# Mutating a nanobody against a Bacillales ABM domain protein

The target is an ABM domain-containing protein from Bacillales, possibly a single domain of it.

Target sequence: MKNEQYVMELVLFKLKEGTDKDSFHKAAAELSDALQTQLPGFKERQLLHTSDETQWTDIVYWSDMQMAVAAMEKLKSVPAFQTFASMIDSKDIHLLHLIPVNLET

Starting nanobody, numbered sequentially along the chain: QVQLVESGGGLVQAGGSLRLSCAASGITVRDVFMGWYRQAPGKERELVAGIEAGTGSTYYADSVKGRFTISRDNAKNTVYLQMNSLKPEDTAVYYCAAFDVRALYEWYWGQGTQVTVSS

This is the structural model for those sequences.
């Protein structure tokens, strides 16, 4: 694994005001299931928030850039994604695709 | 209404160069992911080059690295693909695409421009 190539997709966002957290967690879990079963190149996901839950980060690992971008095309038609995305405040979304730096000594 | 209009395709001999342009309206190219895709007959469409929203960070498919350069002119709201050292394998219809994460992951596509590289 020391020279493994992958693409890390990092999405920073806030929830819409008044979003029910239990509903959001359920939608996020359903999206993880859809990623695992329906999206080629999916490797791993970690959803995180600040201690006050005001800023969220969704981290998704893809096998390469082609797969990461192809997933964005497919996700628009996935019901779990539609529900998840409907709870996000769209005005402050930031998305990056990041490449790992090999720091092995 | 978003429109992407590609231009600059054509016939060129191997080793030659072409510059593709994608003029956008209805979106601001700086604010969205912009990509060039290509599709050869009988093959799936593939991402050739991309430029990230805001930062302008670029991506290239391995098959074109060092030969193709994507760039963005925010004042003209236009994205370019400079294609150098063209090979017959680069023959395809080239499409400009935009992806807007803030518009609930909306995709927009141009109609495509033909690039043909003769040996």
């Amino acid at each position: 694994m020391k020279n493994e190539q992958y693409v890390m997709e990092l999405v920073l966002f806030k929830l819409k005001e008044g979003t029910d957290k239990d509903s959001f967690h359920k939608a996020a879990a359903e999206l993880s299931d859809a990623l695992q079963t329906q999206l080629p190149g999916f490797k791993e996901r970690q959803l995180l928030h600040t201690s006050d839950e005001t800023q969220w980060t969704d981290i998704v690992y893809w096998s390469d850039m082609q797969m990461a971008v192809a997933a964005m095309e497919k996700l628009k038609s996935v019901p779990a994604f539609q529900t998840f995305a409907s709870m996000i405040d769209s005005k402050d979304i930031h998305l990056l695709h990041l490449i790992p730096v090999n720091l092995e000594t | 209404q978003v429109q992407l209009v590609e231009s600059g395709g054509g016939l060129v001999q191997a080793g030659g160069s072409l510059r593709l342009s994608c003029a956008a309206s209805g979106i601001t190219v700086r604010d969205v992911f912009m990509g060039w895709y290509r599709q050869a007959p009988g093959k799936e469409r593939e991402l050739v080059a991309g430029i990230e929203a805001g930062t302008g960070s670029t991506y290239y498919a391995d098959s074109v690295k060092g030969r193709f350069t994507i760039s963005r002119d925010n004042a003209k709201n236009t994205v370019y693909l400079q294609m150098n050292s063209l090979k017959p394998e680069d023959t395809a219809v080239y499409y400009c695409a935009a992806f807007d994460v803030r518009a609930l992951y909306e995709w927009y596509w141009g109609q495509g421009t033909q690039v043909t590289v003769s040996s």

Every structure and binding outcome here comes from prediction, and none has been measured.

## Tyr59→Lys and Arg102→Thr

Might a nanobody with Tyr59→Lys and Arg102→Thr be expected to bind more poorly than the starting design? Yes, far poorer binding is predicted. In CDR2, Tyr59 rests against target Met65 and hydrogen-bonds to target Gln66, while Arg102 in CDR3 only grazes target Ser90 and Ile93. The candidate has no reliable pose, so there are no new contacts to examine. The starting design remains the incumbent.

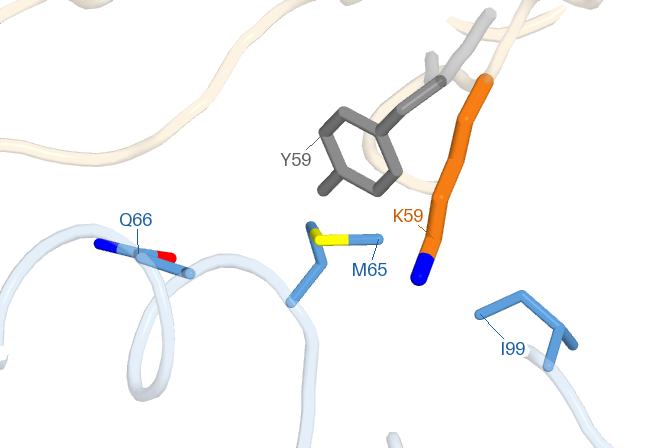
Tyr59→Lys near target Met65 and Gln66, with the old side chain gray, the new one orange and target residues blue. Only one of the repeated predictions is pictured each time, with dashes for its possible hydrogen bonds; the description keeps to bonds found in a majority of the models.

## Phe33→His and Tyr59→Asp

Would I regret ordering Phe33→His with Tyr59→Asp? Probably, since predicted binding falls sharply. Phe33, in CDR1, has no consistent target contact to lose, but Tyr59 does, and again no dependable pose emerges. A short, charged aspartate is plausibly a poor partner for the hydrophobic target Met65, though the histidine may contribute.

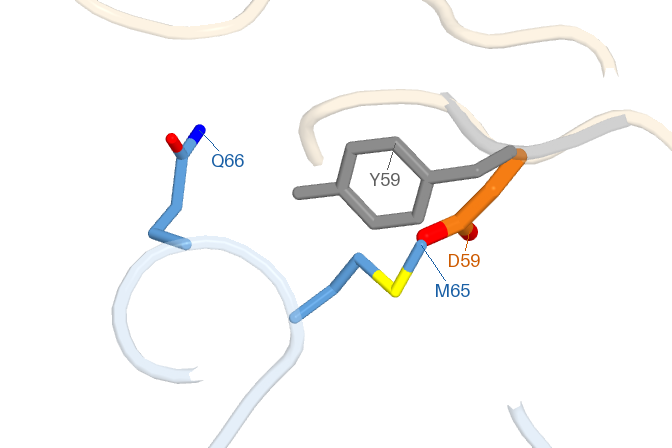
Tyr59→Asp, laid onto the earlier design's pose, beside target Met65 and Gln66.

## Gly54→Phe and Tyr105→Trp

Were the binder to carry Gly54→Phe and Tyr105→Trp, how would it fare against the incumbent? It is predicted to bind better. Position 54 in CDR2 makes no lasting contact with either side chain. In CDR3, Tyr105 lies against target Phe81, whereas the larger tryptophan also reaches target Ala85, Ile88 and Ile93. Binder Arg102 gains a hydrogen bond to the backbone of target Ile93. Broader hydrophobic coverage may help, but neither mutation is tested alone. This candidate becomes the incumbent.

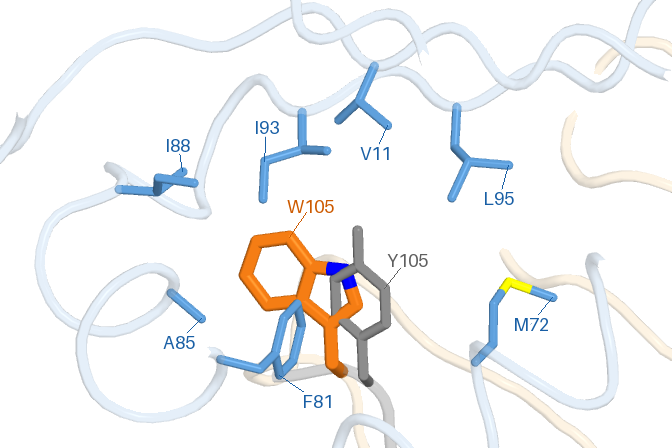
Tyr105→Trp among target Phe81, Ala85, Ile88 and Ile93.

## Glu52→Asn and Leu104→Tyr

Do Glu52→Asn and Leu104→Tyr enhance binding? No, they are predicted to reduce it greatly. Tyr104 keeps the CDR3 backbone hydrogen bond to target Lys76, adds packing against target Lys76 and Ala85, and hydrogen-bonds to the backbone of target Gln82. In CDR2, however, Glu52's hydrogen bond to target His97 gives way to a glancing touch from the shorter asparagine, and Tyr59 stops packing against target Gln66. The CDR2 losses may outweigh the gains, and the incumbent stays.

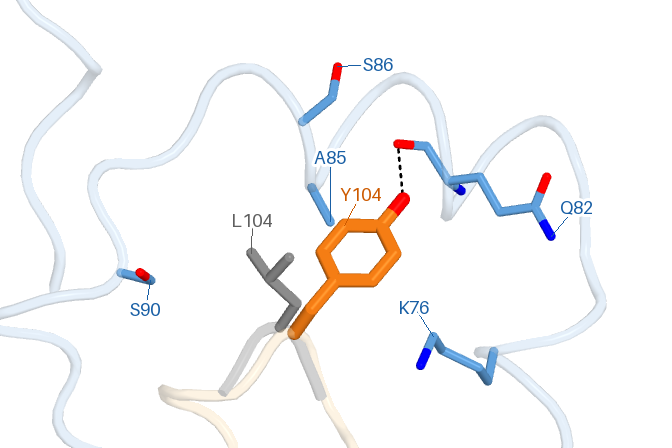
Leu104→Tyr beside target Lys76, Gln82 and Ala85.

## Arg102→Gly and Glu106→Ser

Which word fits binding with Arg102→Gly and Glu106→Ser, stronger or weaker? Weaker, by prediction. Arg102 hydrogen-bonds to target Ser90 through its own backbone, and also to the backbone of target Ile93; glycine merely brushes Ser90. Serine cannot keep Glu106's salt bridge to target Lys76, and binder Tyr37 loses its hydrogen bond to target Glu73. Trimming these CDR3 side chains seems to remove useful polar links, so neither mutation is kept.

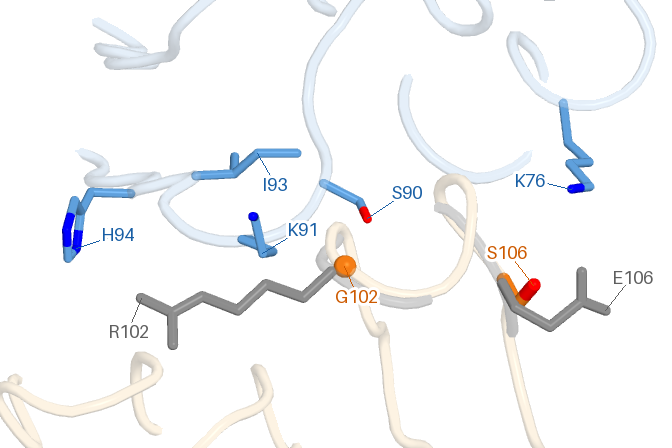
Arg102→Gly and Glu106→Ser with target Lys76, Ser90 and Ile93.

## Thr55→Asp and Tyr59→Glu

Should we expect poorer binding from Thr55→Asp with Tyr59→Glu? Yes, much poorer binding is expected. Thr55 in CDR2 only skims target Leu96, while Tyr59 packs against target Met65 and Gln66 and hydrogen-bonds to the latter. With both made acidic, no credible pose is found. Every charged residue tried at 59 has accompanied this result, suggesting that the site prefers an uncharged surface, although each came with another mutation.

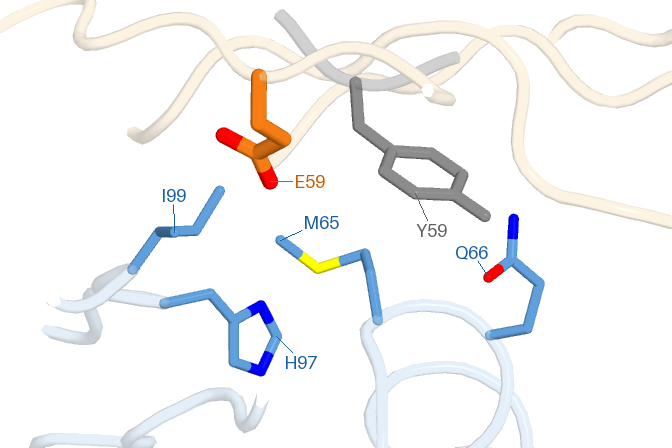
Tyr59→Glu near target Met65, Gln66 and His97.

## Tyr59→Phe and Arg102→Tyr

Is Tyr59→Phe with Arg102→Tyr an order I would regret? Probably; computed binding gets worse. Lacking the hydroxyl, Phe59 gives up the hydrogen bond to target Gln66 and sits against target Met65 and Val69. Tyr102 still bonds to the backbone of target Ile93 and packs against that residue, but the link to target Ser90 goes. Binder Phe33 gains contact with target Val69, while binder Tyr37 loses its bond to target Glu73. Either mutation could be responsible, and the incumbent stands.

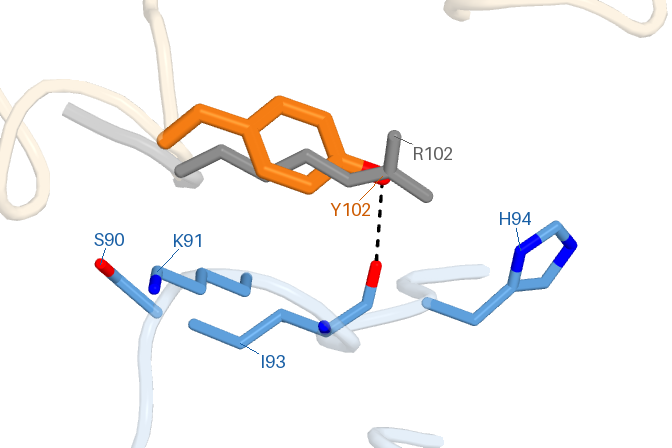
Arg102→Tyr beside target Ser90, Lys91, Ile93 and His94.

## Glu52→Phe and Arg102→Tyr

How would a binder carrying Glu52→Phe and Arg102→Tyr compare with the incumbent? It would be expected to bind far worse. Phe52 leans on target Met65 and His97 but cannot hydrogen-bond to the histidine. Tyr102 and Phe33 behave as in the previous candidate. The steeper drop here suggests that nonpolar packing is a poor substitute for the glutamate's bond.

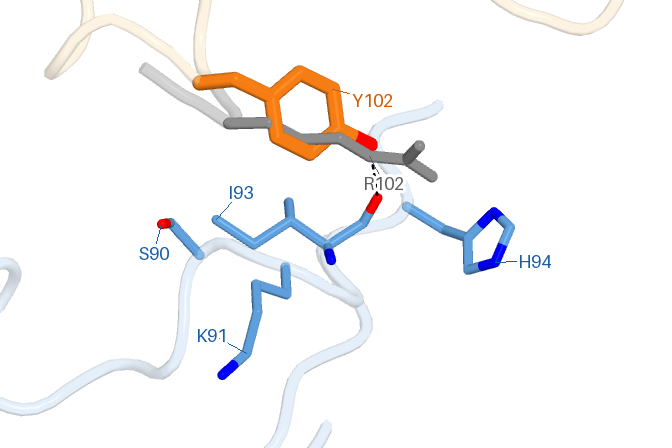
Arg102→Tyr in this candidate, with target Ser90 and Ile93.

## Tyr59→Leu and Arg102→Met

Does pairing Tyr59→Leu with Arg102→Met improve binding? No, predicted binding declines. Leu59 holds on to target Met65 but loses target Gln66, as does the backbone hydrogen bond from framework Leu47. Met102 only grazes target Ser90 and Lys91, with neither of the arginine's hydrogen bonds. Hydrophobic character alone appears insufficient for this pair of positions, and the incumbent is retained.

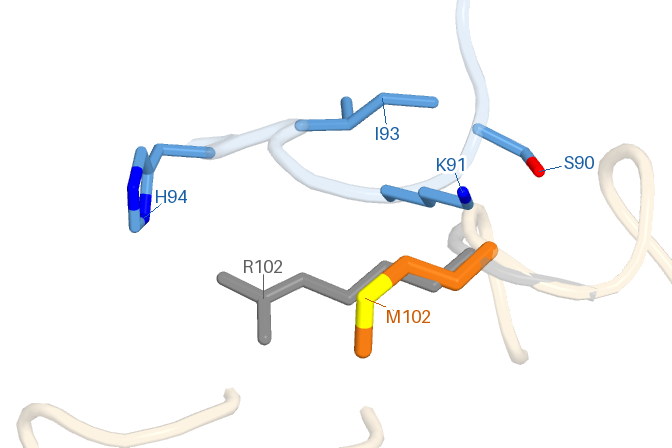
Arg102→Met near target Ser90, Lys91 and Ile93.

## Phe33→Trp and Tyr59→Phe

Is binding stronger or weaker with Phe33→Trp and Tyr59→Phe? Stronger, the prediction says. Where Phe33 has no consistent contact, the larger Trp33 reaches Val69 and Met72 on a target helix. Phe59 keeps its packing against target Met65 and Gln66, and binder Leu47 now packs against Gln66 too. The tyrosine's hydrogen bond thus looks dispensable, which casts suspicion on Arg102→Tyr in the earlier Phe59 candidate. Both mutations pass into the new incumbent.

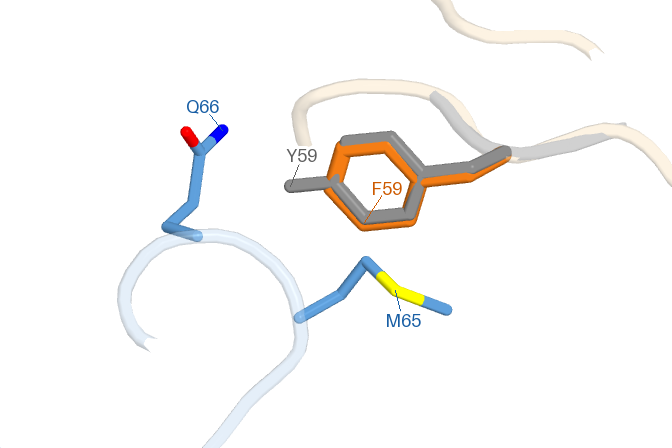
Tyr59→Phe against target Met65 and Gln66.

## Phe99→Gly and Trp105→Tyr

Might Phe99→Gly with Trp105→Tyr be expected to weaken binding? Yes, weaker binding is expected. Glycine removes CDR3 Phe99's contact with target Met72. Tyr105 keeps target Phe81 but trades target Ala85, Ile88 and Ile93 for Met72, Leu75 and Leu95. Binder Leu104 picks up target Ala85. Target Glu73 gains a hydrogen bond from binder Trp109 but loses binder Tyr37 and its salt bridge with binder Arg45. Shrinking both aromatic side chains may unsettle the loop, and the incumbent stays.

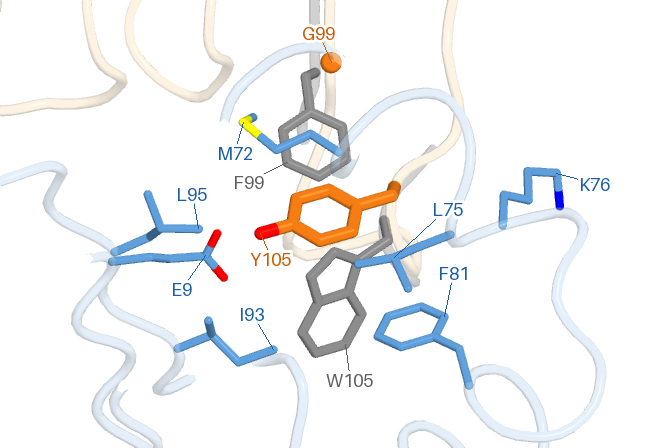
Trp105→Tyr and Phe99→Gly with target Met72, Leu75, Phe81 and Leu95.

## Arg30→Ser and Trp105→Tyr

Would I be sorry to have ordered Arg30→Ser with Trp105→Tyr? Not really; predicted binding is about the same. Position 30 in CDR1 makes no steady contact before or after. Tyr105 packs against target Leu75 and Phe81, a smaller patch than the tryptophan covers. Either ring apparently serves in this setting, which cautions against crediting the earlier gain to Trp105 alone. The incumbent is unchanged.

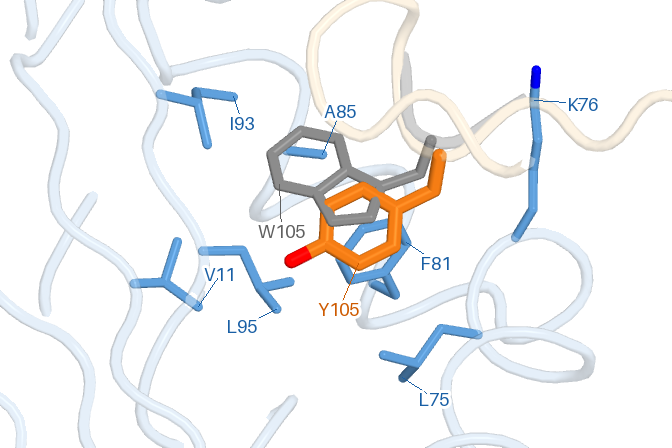
Trp105→Tyr among target Leu75, Phe81, Ala85 and Ile93.

## Arg30→Ser and Trp33→Phe

If the binder carried Arg30→Ser and Trp33→Phe, how would it do? It is predicted to bind worse than the incumbent. Ser30 again makes no regular contact. Phe33 keeps target Val69 but no longer reaches target Met72, and binder Phe59 slips off target Gln66. Since Ser30 has just appeared in a neutral candidate, the smaller ring at 33 is the likelier cause. Trp33 stays.

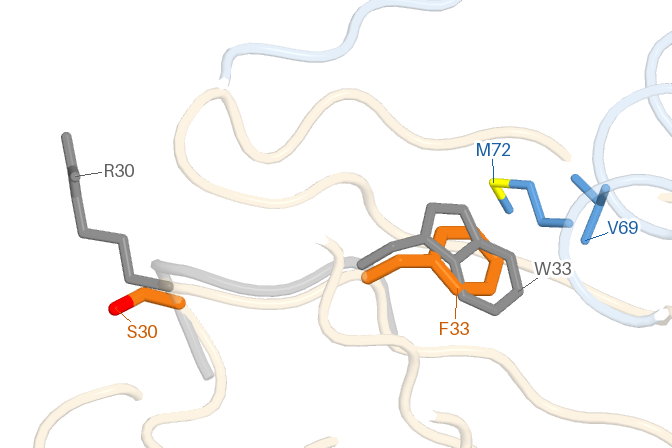
Trp33→Phe and Arg30→Ser, with target Val69 and Met72.

## Glu52→Asn and Phe59→Asn

Do Glu52→Asn and Phe59→Asn strengthen binding? No, a large reduction is predicted. Glu52 both packs against and hydrogen-bonds to target His97, whereas Asn52 just brushes target Leu96 and His97. Asn59 retains target Met65, but both it and binder Leu47 lose their packing against target Gln66. These short amides probably lack the reach of the residues they replace.

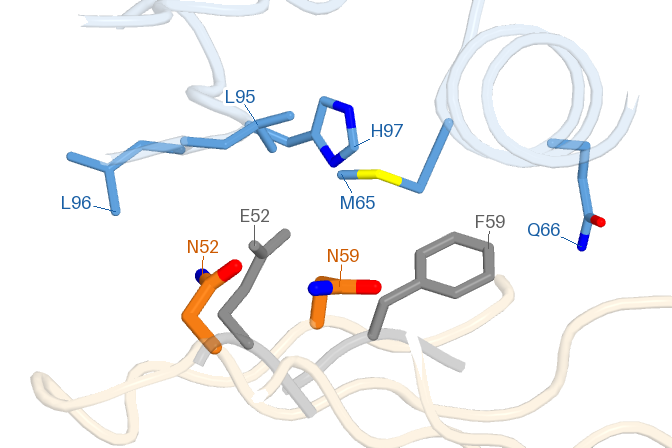
Glu52→Asn and Phe59→Asn with target Met65, Gln66, Leu96 and His97.

## Glu52→Arg and Trp105→Glu

Stronger or weaker: which describes binding with Glu52→Arg and Trp105→Glu? Far weaker, as modelled. One mutation reverses the charge facing target His97, and the other puts a carboxylate where the tryptophan meets the hydrophobic patch around target Phe81. Either could be disruptive, and with no trustworthy pose their effects cannot be separated. The incumbent holds.

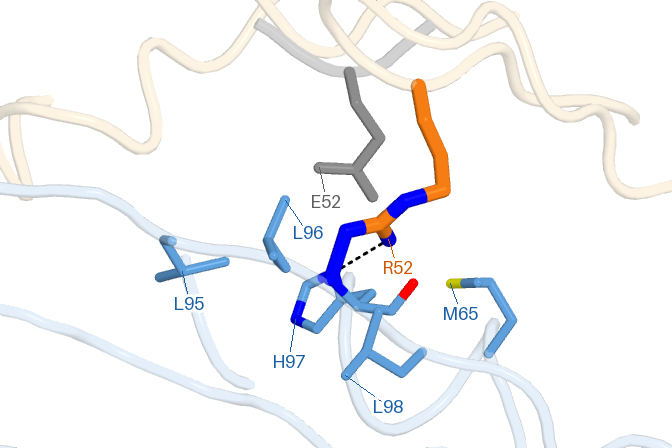
Glu52→Arg near target Leu95, Leu96 and His97.

## Trp33→Phe and Phe99→Gly

Might Trp33→Phe with Phe99→Gly be expected to bind more poorly? No, it is predicted to bind better. Gly99 gives up target Met72, but this time Phe33 reaches both Val69 and Met72 on the target, and binder Trp105 also meets Met72. Binder Arg102 adds packing against target Ile93, binder Phe59 trades target Gln66 for Val69, and binder Tyr37 loses target Glu73.

Each mutation has appeared in a worse candidate with a different partner. Perhaps removing Phe99 makes room for Phe33 and Trp105 to close around the target's methionine together. This candidate becomes the incumbent.

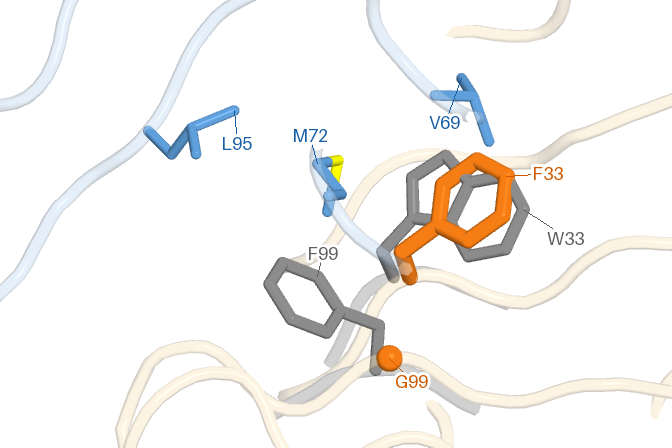
Trp33→Phe and Phe99→Gly with target Val69, Met72 and Leu95.

## Phe59→Tyr and Leu104→Met

Would ordering Phe59→Tyr with Leu104→Met be a cause for regret? Not really, as computed binding is essentially unchanged. Tyr59 keeps target Met65 and exchanges packing against target Val69 for the hydrogen bond to target Gln66. Met104 extends the leucine's contact with target Ala85 to target Ser86, while binder Arg45 loses its salt bridge to target Glu73. These conservative swaps seem to balance out, and neither is adopted.

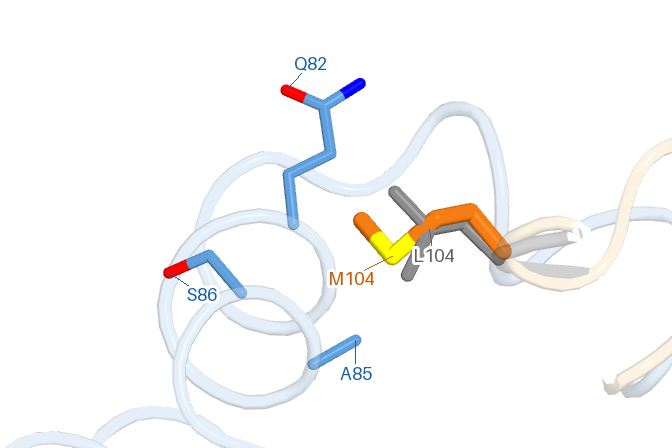
Leu104→Met beside target Gln82, Ala85 and Ser86.

## Phe59→Leu and Glu106→Arg

Were the binder given Phe59→Leu and Glu106→Arg, how would it fare? It would be expected to bind far worse than the incumbent. Leu59 keeps target Met65 but not target Val69. Glu106 by now only grazes target Lys76, and arginine makes no stable contact, possibly being repelled by the lysine. Binder Arg45, Trp105 and Trp107 also lose target Glu73, Leu75 and Val69, respectively. The disturbance extends well beyond the mutated positions, and the incumbent remains.

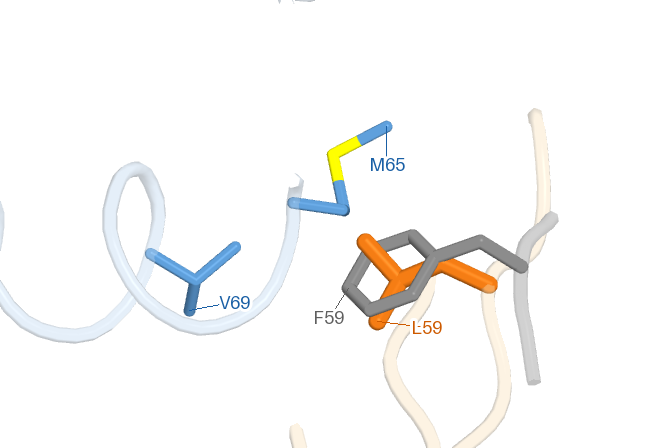
Phe59→Leu against target Met65 and Val69.

## What the predictions favor

The best design is the incumbent produced by Trp33→Phe with Phe99→Gly. It differs from the start by Gly54→Phe, Tyr59→Phe, Phe99→Gly and Tyr105→Trp, and is predicted to bind far better, with a confidently modelled interface.

Final sequence: QVQLVESGGGLVQAGGSLRLSCAASGITVRDVFMGWYRQAPGKERELVAGIEAFTGSTFYADSVKGRFTISRDNAKNTVYLQMNSLKPEDTAVYYCAAGDVRALWEWYWGQGTQVTVSS

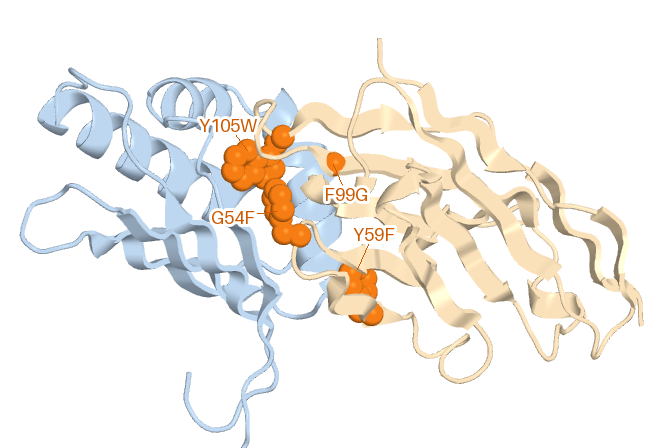
The final complex, with the target pale blue, the binder pale orange and side chains that differ from the start as orange spheres.

The predictions favor aromatic cover for the target's hydrophobic helical surface. Binder position 59 takes phenylalanine or tyrosine against target Met65, and position 105 takes tryptophan, or in some settings tyrosine, against target Phe81. Positions 33 and 99 are best chosen together around target Val69 and Met72: tryptophan at 33 is preferred with Phe99, while phenylalanine works well with Gly99 and Trp105. Binder Leu47 and Trp107 add packing against target Val69, and Val101 against target Ile93. The contacts leave any role for Phe54 unexplained.

The favored polar partners are binder Glu52 for target His97 and binder Arg102 for the backbone of target Ile93, supported by framework Arg45 at target Glu73. Although mutations always come in pairs, every candidate that replaces Glu52, Arg102 or Glu106 is predicted to bind worse. The predictions argue for keeping those residues, and for avoiding charged or nonaromatic side chains at 59 and an acid at 105.